The target is a DUF1949 domain-containing protein from Acetobacteraceae, possibly a single domain of it.

Target sequence: GGLVRAYGGTAAECLRTAPSRPLVPMCGLTFHCGFSEHALMRARLLAMDATIEAETFGADGVDLRITLPQAREEEARARITDITRGQAVIRVVEDPDPETH

Starting nanobody, numbered sequentially along the chain: QVQLQESGGGTVQPGGSLKLSCSAAPERTLSRLNVGWFRQAPGQEREFVAGISNILDRPYYADSVKGRFTISRDNAMNAVYLQMNSVKAEDTAVYYCAALKDSGSIRKAEHYSYWGQGTQVTVSS

Modelled complex:
Amino acid sequence: GGLVRAYGGTAAECLRTAPSRPLVPMCGLTFHCGFSEHALMRARLLAMDATIEAETFGADGVDLRITLPQAREEEARARITDITRGQAVIRVVEDPDPETH
Amino acid sequence: QVQLQESGGGTVQPGGSLKLSCSAAPERTLSRLNVGWFRQAPGQEREFVAGISNILDRPYYADSVKGRFTISRDNAMNAVYLQMNSVKAEDTAVYYCAALKDSGSIRKAEHYSYWGQGTQVTVSS
């Protein structure tokens, strides 16, 4: 729903009933980065309010799944591309909601 | 609540090939998990063989099997496979399929929450 208070009503009657689901469309991205890029990658993505949903550490680097508002997808892609010097292949996750975890 | 079952183990000659399968229940669960193959020979520690991430389907291999083994995922079948080529006597072991939810190191057995019962692979001339 739209506004949390519209669903939850007053503090006395609607407490705990109105989940604050963002109205902003979200997107998910997956990509790989090297270990040397990982700390900067996390810092830059968290600074733009992306959520890091999962990280898989392998022999040569880290696979990442992130979510962020769809309006900021291009900005995130640019940061990932810059940090990885164009090496990252960025894919879009069709359903970024946590239900897949 | 993921149940893993390995199959495909058996006896194979050195230089030969064998394909192991890891299937899961409930359906459509392996696509959401990192999946790894580990092996254990008698008297040895369990060691990482190969893994495939749930994020990018990116494969990872132990150095001892790189170029000889191939891991793959088939989400429609809810299965992961380990194709073993050019097998050596040193590949003789019980092979375990394991699954790791969310974040972790694909090579570290202690990060895996779900384990199969194991399937024996014996390489003998």
């Amino acid at each position: 729903g739209g506004l949390v208070r519209a669903y939850g009503g007053t503090a006395a009657e609607c407490l705990r009933t109105a989940p604050s689901r963002p109205l902003v469309p979200m997107c998910g991205l997956t990509f790989h980065c090297g270990f040397s890029e990982h700390a900067l990658m996390r810092a830059r993505l968290l600074a733009m309010d992306a959520t890091i949903e999962a990280e898989t550490f392998g022999a040569d680097g880290v696979d990442l799944r992130i979510t962020l508002p769809q309006a900021r997808e291009e900005e995130a892609r640019a940061r990932i591309t810059d940090i990885t010097r164009g090496q990252a292949v960025i894919r879009v996750v069709e359903d970024p909601d946590p239900e897949t975890h | 609540q993921v149940q893993l079952q390995e199959s495909g183990g058996g006896t194979v000659q050195p230089g030969g090939s064998l394909k192991l399968s890891c299937s899961a229940a409930p359906e459509r669960t392996l696509s959401r998990l990192n999946v790894g193959w580990f092996r254990q020979a008698p008297g040895q520690e369990r060691e990482f063989v190969a893994g495939i991430s749930n994020i990018l389907d990116r494969p990872y291999y132990a150095d001892s099997v790189k170029g000889r083994f191939t891991i793959s995922r088939d989400n429609a079948m809810n299965a992961v496979y380990l194709q073993m080529n050019s097998v050596k006597a040193e590949d003789t072991a019980v092979y375990y399929c394991a699954a790791l939810k969310d974040s972790g190191s694909i090579r570290k057995a202690e990060h895996y929450s779900y384990w199969g019962q194991g399937t024996q692979v014996t390489v003998s001339s």

All structures and effects here come from computation, and none has been confirmed by experiment.

Problem: How does the nanobody mutation S103→T, in CDR3, compare with the starting design, which serves as the first baseline?

Solution: Predicted affinity is essentially unchanged. Both side chains have a hydroxyl group, and both residues touch target E55 and hydrogen-bond to its backbone. Threonine also reaches target F57, to no evident benefit, so serine stays.

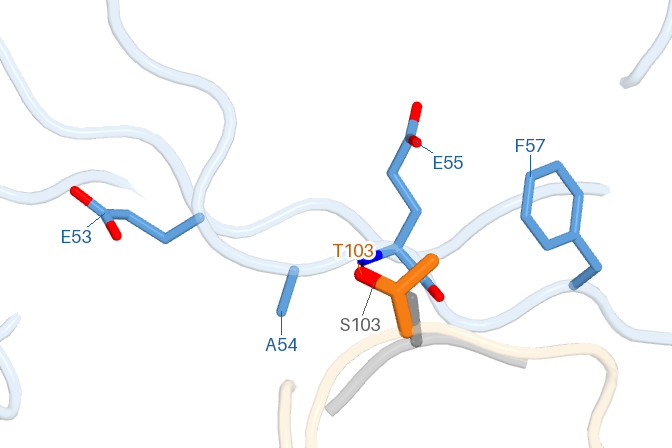
S103→T near target E55 and F57, with the old side chain gray, the new one orange and target residues blue. The close-ups each come from a single predicted structure, whose polar contacts are dashed; the discussion ignores those that don't recur across predictions.

Problem: What does G104→P do in the nanobody's CDR3?

Solution: It is expected to reduce affinity and is dropped. Glycine forms backbone-to-backbone hydrogen bonds with target strand residues E55 and F57, whereas the mutant yields no reliable bound structure. Proline lacks an amide hydrogen and restricts the backbone, which probably disrupts this pairing.

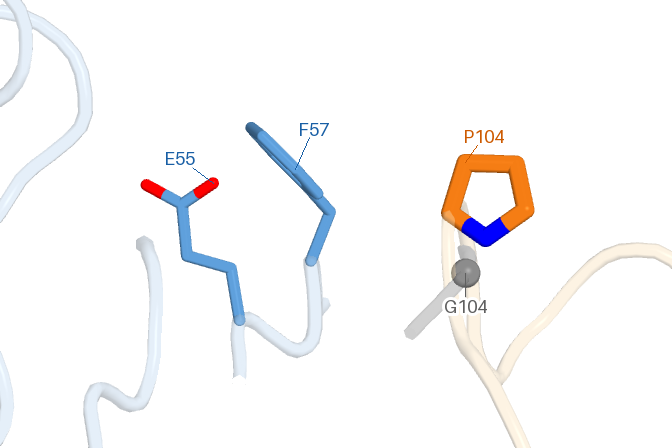
G104→P beside target E55 and F57.

Problem: How does R107→L, also in CDR3, affect the complex?

Solution: This mutant is predicted to bind far better and becomes the baseline. Arginine rests against target A59, while leucine covers both G58 and A59. These small loop residues offer no charged partner, so a nonpolar side chain plausibly suits them better.

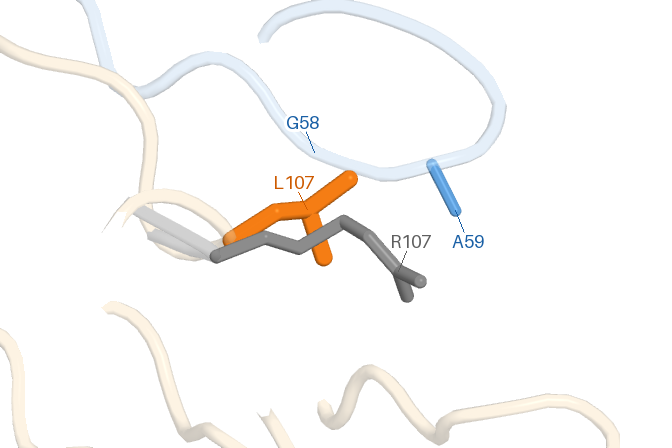
R107→L beside target G58 and A59.

Problem: With L107 in the nanobody, what is the effect of S103→T?

Solution: The predicted effect is neutral, and the baseline stands. Threonine reproduces serine's packing and hydrogen bond at target E55. Nanobody S53 loses contact with target T56 at no apparent cost.

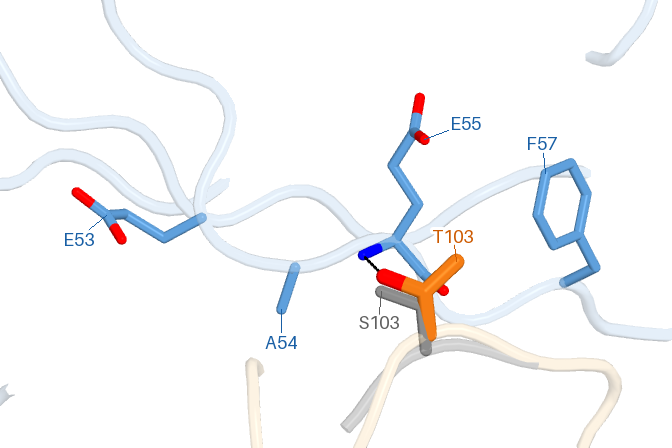
S103→T with target E53, A54, E55 and F57.

Problem: What happens when D102→N removes a negative charge from CDR3?

Solution: No real change in affinity is expected, and aspartate is retained. It only grazes target T56 in this baseline, and asparagine makes no consistent contact, so there seems to be little to lose.

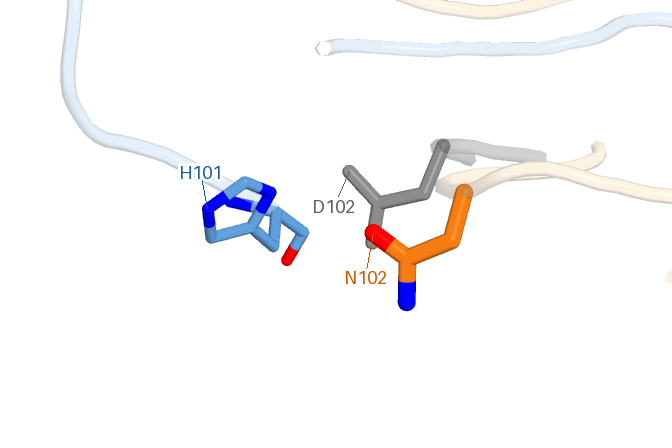
D102→N with target H101.

Problem: How does the CDR2 mutant R58→Y fare?

Solution: It is predicted to destabilize the complex severely and is discarded. Arginine hydrogen-bonds to target H32, lies against H32 and D63, and forms a salt bridge with D60. Tyrosine still touches H32 and hydrogen-bonds to D60, but being neutral cannot form a salt bridge. This acidic patch appears to favor a positive charge.

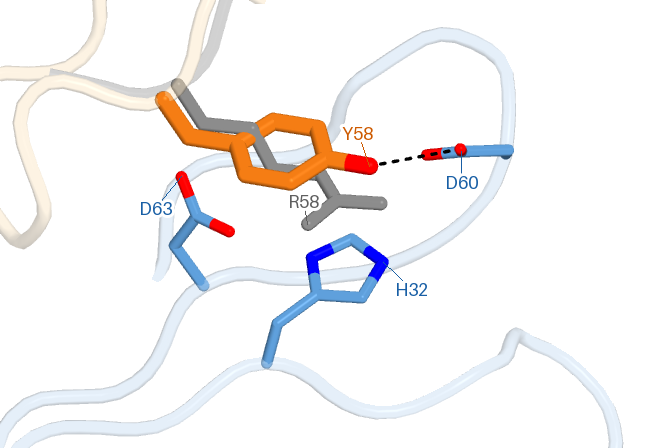
R58→Y among target H32, D60 and D63.

Problem: What follows from lengthening a CDR1 side chain with N34→Q?

Solution: The predicted effect is negative, so asparagine stays. Both amides touch and hydrogen-bond to target T56, leaving the loss unexplained by the contacts. The longer side chain may simply fit less comfortably.

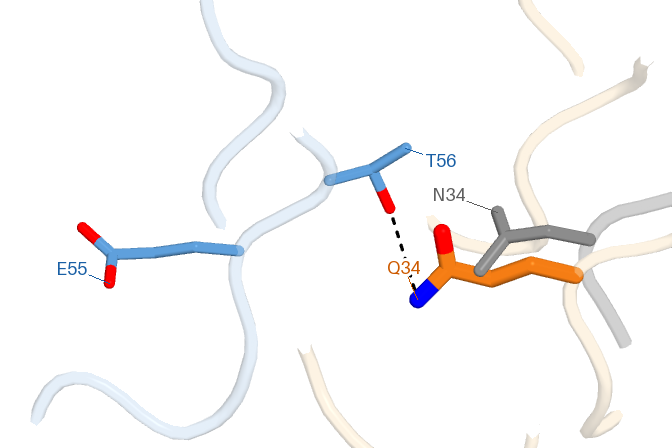
N34→Q near target E55 and T56.

Problem: How does the nanobody respond to S103→N?

Solution: It is predicted to bind about as well as the baseline, which is kept. Asparagine preserves the hydrogen bond to the target E55 backbone but no longer packs against that residue. Nanobody S53 and I106 also lose their packing with target T56, suggesting some tolerance in these contacts.

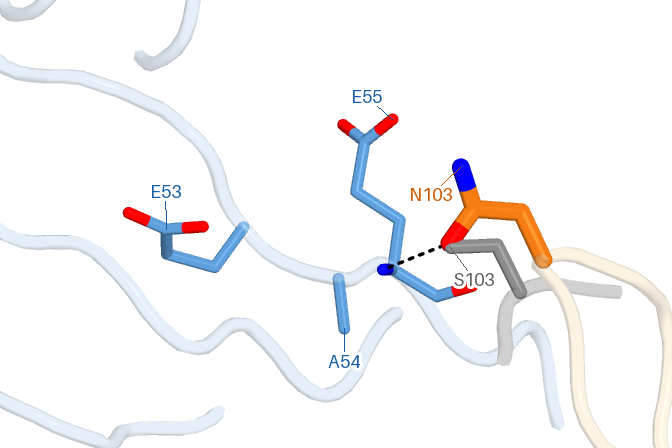
S103→N with target E53, A54 and E55.

Problem: What does S105→Q contribute in CDR3?

Solution: Expected affinity stays level, and the mutation is not adopted. Serine only brushes target F57, while the longer glutamine lies against it. An added contact need not bring an advantage.

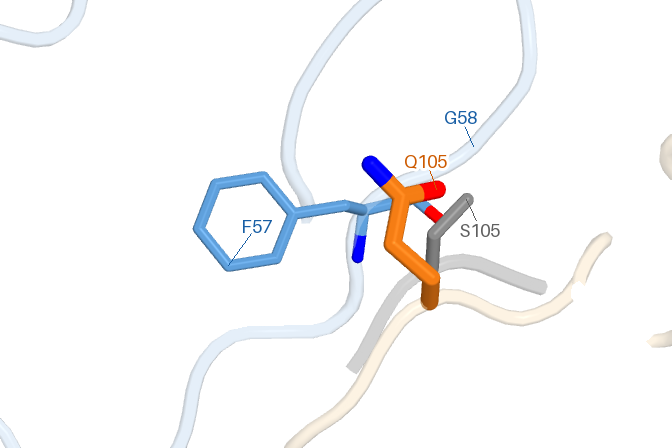
S105→Q near target F57 and G58.

Problem: What is the effect of R32→Y in CDR1?

Solution: Predicted stability hardly moves, so arginine remains. In this baseline it makes only glancing contact with target E99, and tyrosine finds no lasting partner. The position appears peripheral.

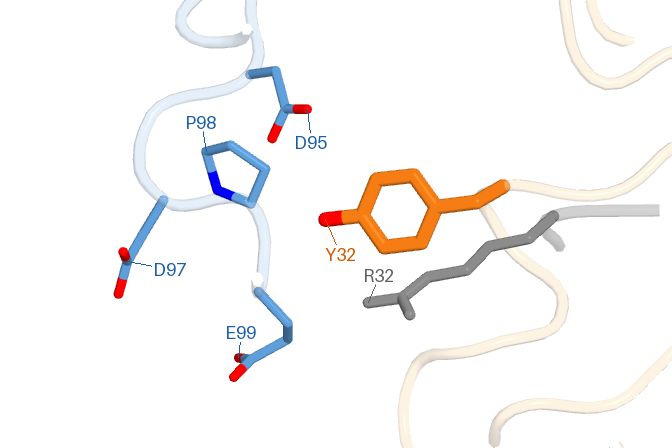
R32→Y with target D95, D97, P98 and E99.

Problem: How does S53→Y in CDR2 alter binding?

Solution: The mutant is predicted to bind far worse and is set aside. Serine touches target T56 and hydrogen-bonds to D63. Tyrosine packs against both, but its hydrogen bond goes to target T30 instead. Nanobody I55 loses target A54, E55 and D63 while gaining V93, and nanobody R58 gains a salt bridge with D63. The bulky ring probably pushes CDR2 out of its close fit.

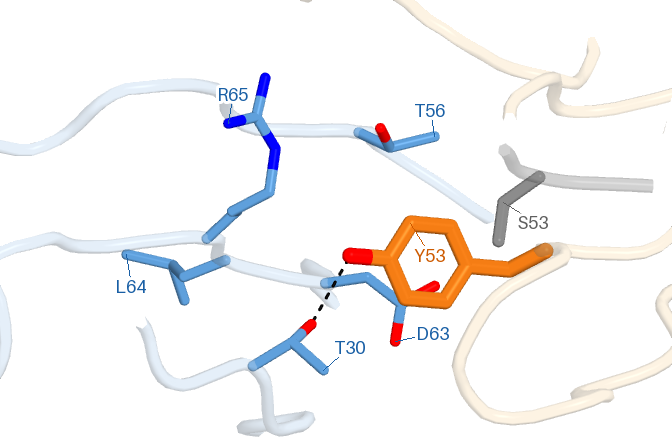
S53→Y among target T30, T56, D63 and R65.

Problem: What does Y60→E do in CDR2?

Solution: It is expected to enhance affinity and joins L107 in the baseline. Tyrosine lies against target G58 and A59 and hydrogen-bonds to D63. Glutamate keeps the G58 contact and hydrogen-bonds to the A59 backbone, while nanobody R58 trades packing against target D63 for a salt bridge with it. These polar interactions may outweigh the repulsion between the glutamate and nearby target D60.

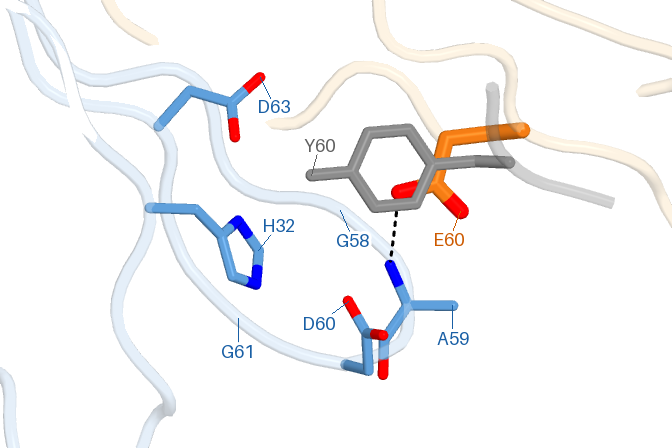
Y60→E near target G58, A59, D60 and D63.

Problem: How does S103→T behave in a nanobody carrying both E60 and L107?

Solution: The predicted effect is again negligible, and serine is kept. The interactions of position 103 with target E55 persist, although nanobody S53 loses target T56 and nanobody I55 loses E55. Every residue tried at 103 keeps the hydrogen bond to the target backbone, which may explain the tolerance.

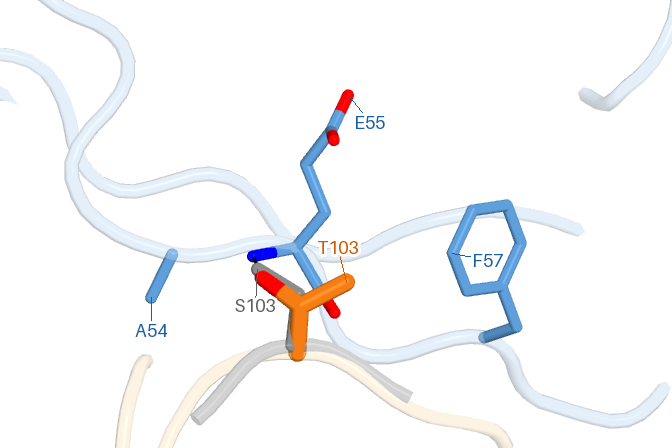
S103→T beside target A54, E55 and F57.

Problem: What is the outcome of L107→T in CDR3?

Solution: This mutation is predicted to destabilize the complex, so leucine stays. The shorter, more polar threonine loses leucine's steady contact with target G58 and A59. Taken with the arginine result, this suggests that the site needs both reach and nonpolar character.

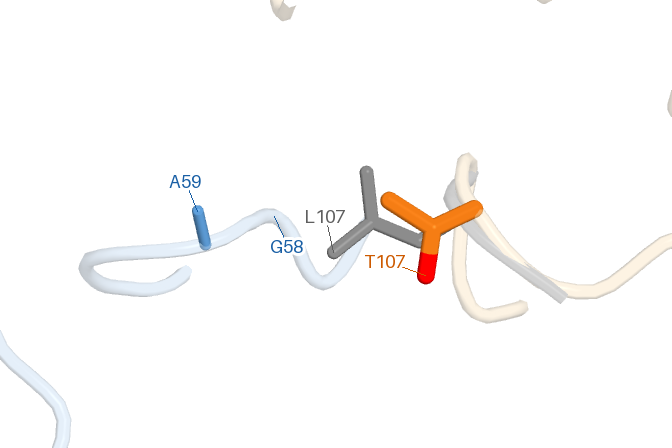
L107→T beside target G58 and A59.

Problem: What happens when S105→R adds a positive charge to CDR3?

Solution: Affinity is expected to be similar, and the baseline holds. Arginine rests on target F57, which serine scarcely reaches. Meanwhile, nanobody R58 reverts from a salt bridge with target D63 to simple packing.

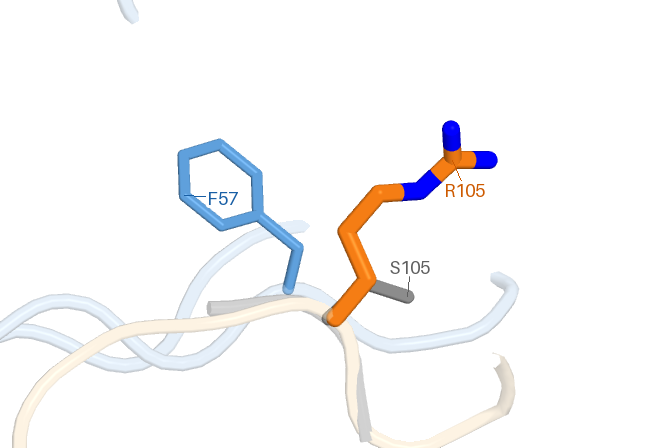
S105→R beside target F57.

Problem: How does the CDR3 mutant L100→M compare?

Solution: It is predicted to bind better and becomes the baseline. Neither side chain consistently touches the target, so the effect is probably indirect, perhaps through the shape of CDR3. Nanobody D102 now packs against target A54, makes a backbone hydrogen bond to T56 and forms a salt bridge with R65. In exchange, nanobody N34 and S53 lose packing with target T56, and nanobody S103 with E55. The earlier D102→N result predates this arrangement and does not test it.

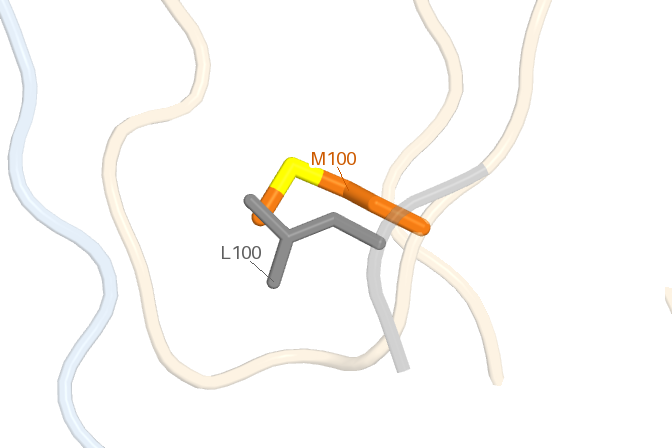
L100→M, with no target residue close enough to be drawn.

Problem: What does swapping isomers with L56→I do in CDR2?

Solution: No appreciable shift in stability is predicted, and leucine is retained. Leucine touches target T30, F31, H32 and D63, whereas isoleucine keeps only T30 and D63. Nanobody R58 also loses its salt bridge with target D60. The contacts do not explain why these losses cost so little, and they caution against crediting that bridge alone for arginine's value.

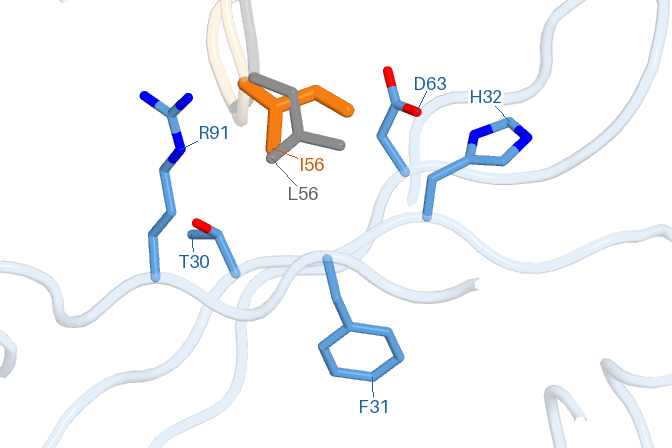
L56→I among target T30, F31, H32 and D63.

Problem: What results from S105→N in CDR3?

Solution: The predicted effect is neutral, so serine remains. Asparagine settles against target F57, and nanobody R58 stops packing against target H32. As with glutamine and arginine, closer contact with F57 brings no net gain.

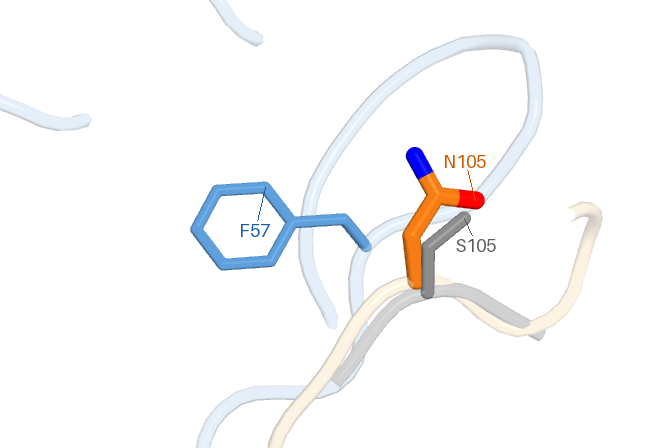
S105→N beside target F57.

The best design carries Y60→E, L100→M and R107→L. It is predicted to bind far better than the starting nanobody, with a confidently modelled interface.

Final sequence: QVQLQESGGGTVQPGGSLKLSCSAAPERTLSRLNVGWFRQAPGQEREFVAGISNILDRPEYADSVKGRFTISRDNAMNAVYLQMNSVKAEDTAVYYCAAMKDSGSILKAEHYSYWGQGTQVTVSS

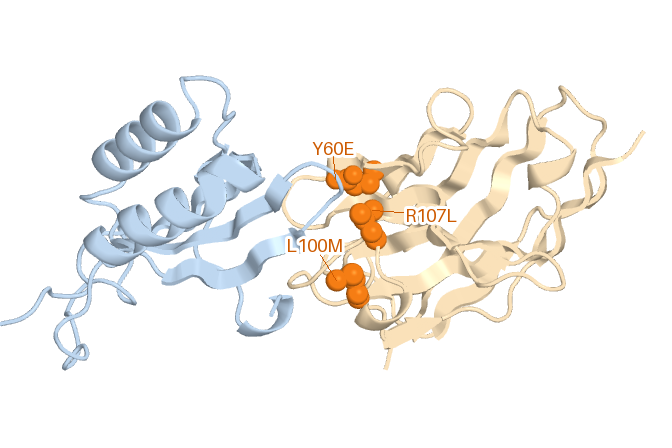
The whole final complex, with the target pale blue, the nanobody pale orange and side chains that differ from the start as orange spheres.

The predictions favor a binder that pairs its backbone with the target's E55–F57 strand, as nanobody G104 and I106 do, and covers target G58 and A59 with a nonpolar side chain such as leucine at 107. Methionine at nanobody position 100 appears to help indirectly, bringing D102 to target R65.

In CDR2, the models favor a small polar residue at 53 to hydrogen-bond with target D63, arginine at 58 near target H32, D60 and D63, and glutamate at 60 to engage the target A59 backbone. Nonpolar residues at nanobody positions 55 and 56 cover the strands around target T30 and D63, though 55 is untested. In CDR1, the short amide of N34 suits target T56.

Nanobody positions 32, 103 and 105 tolerate the mutations tried but gain nothing from them. The predictions argue against proline at 104, tyrosine at 53 or 58, glutamine at 34, and arginine or threonine at 107.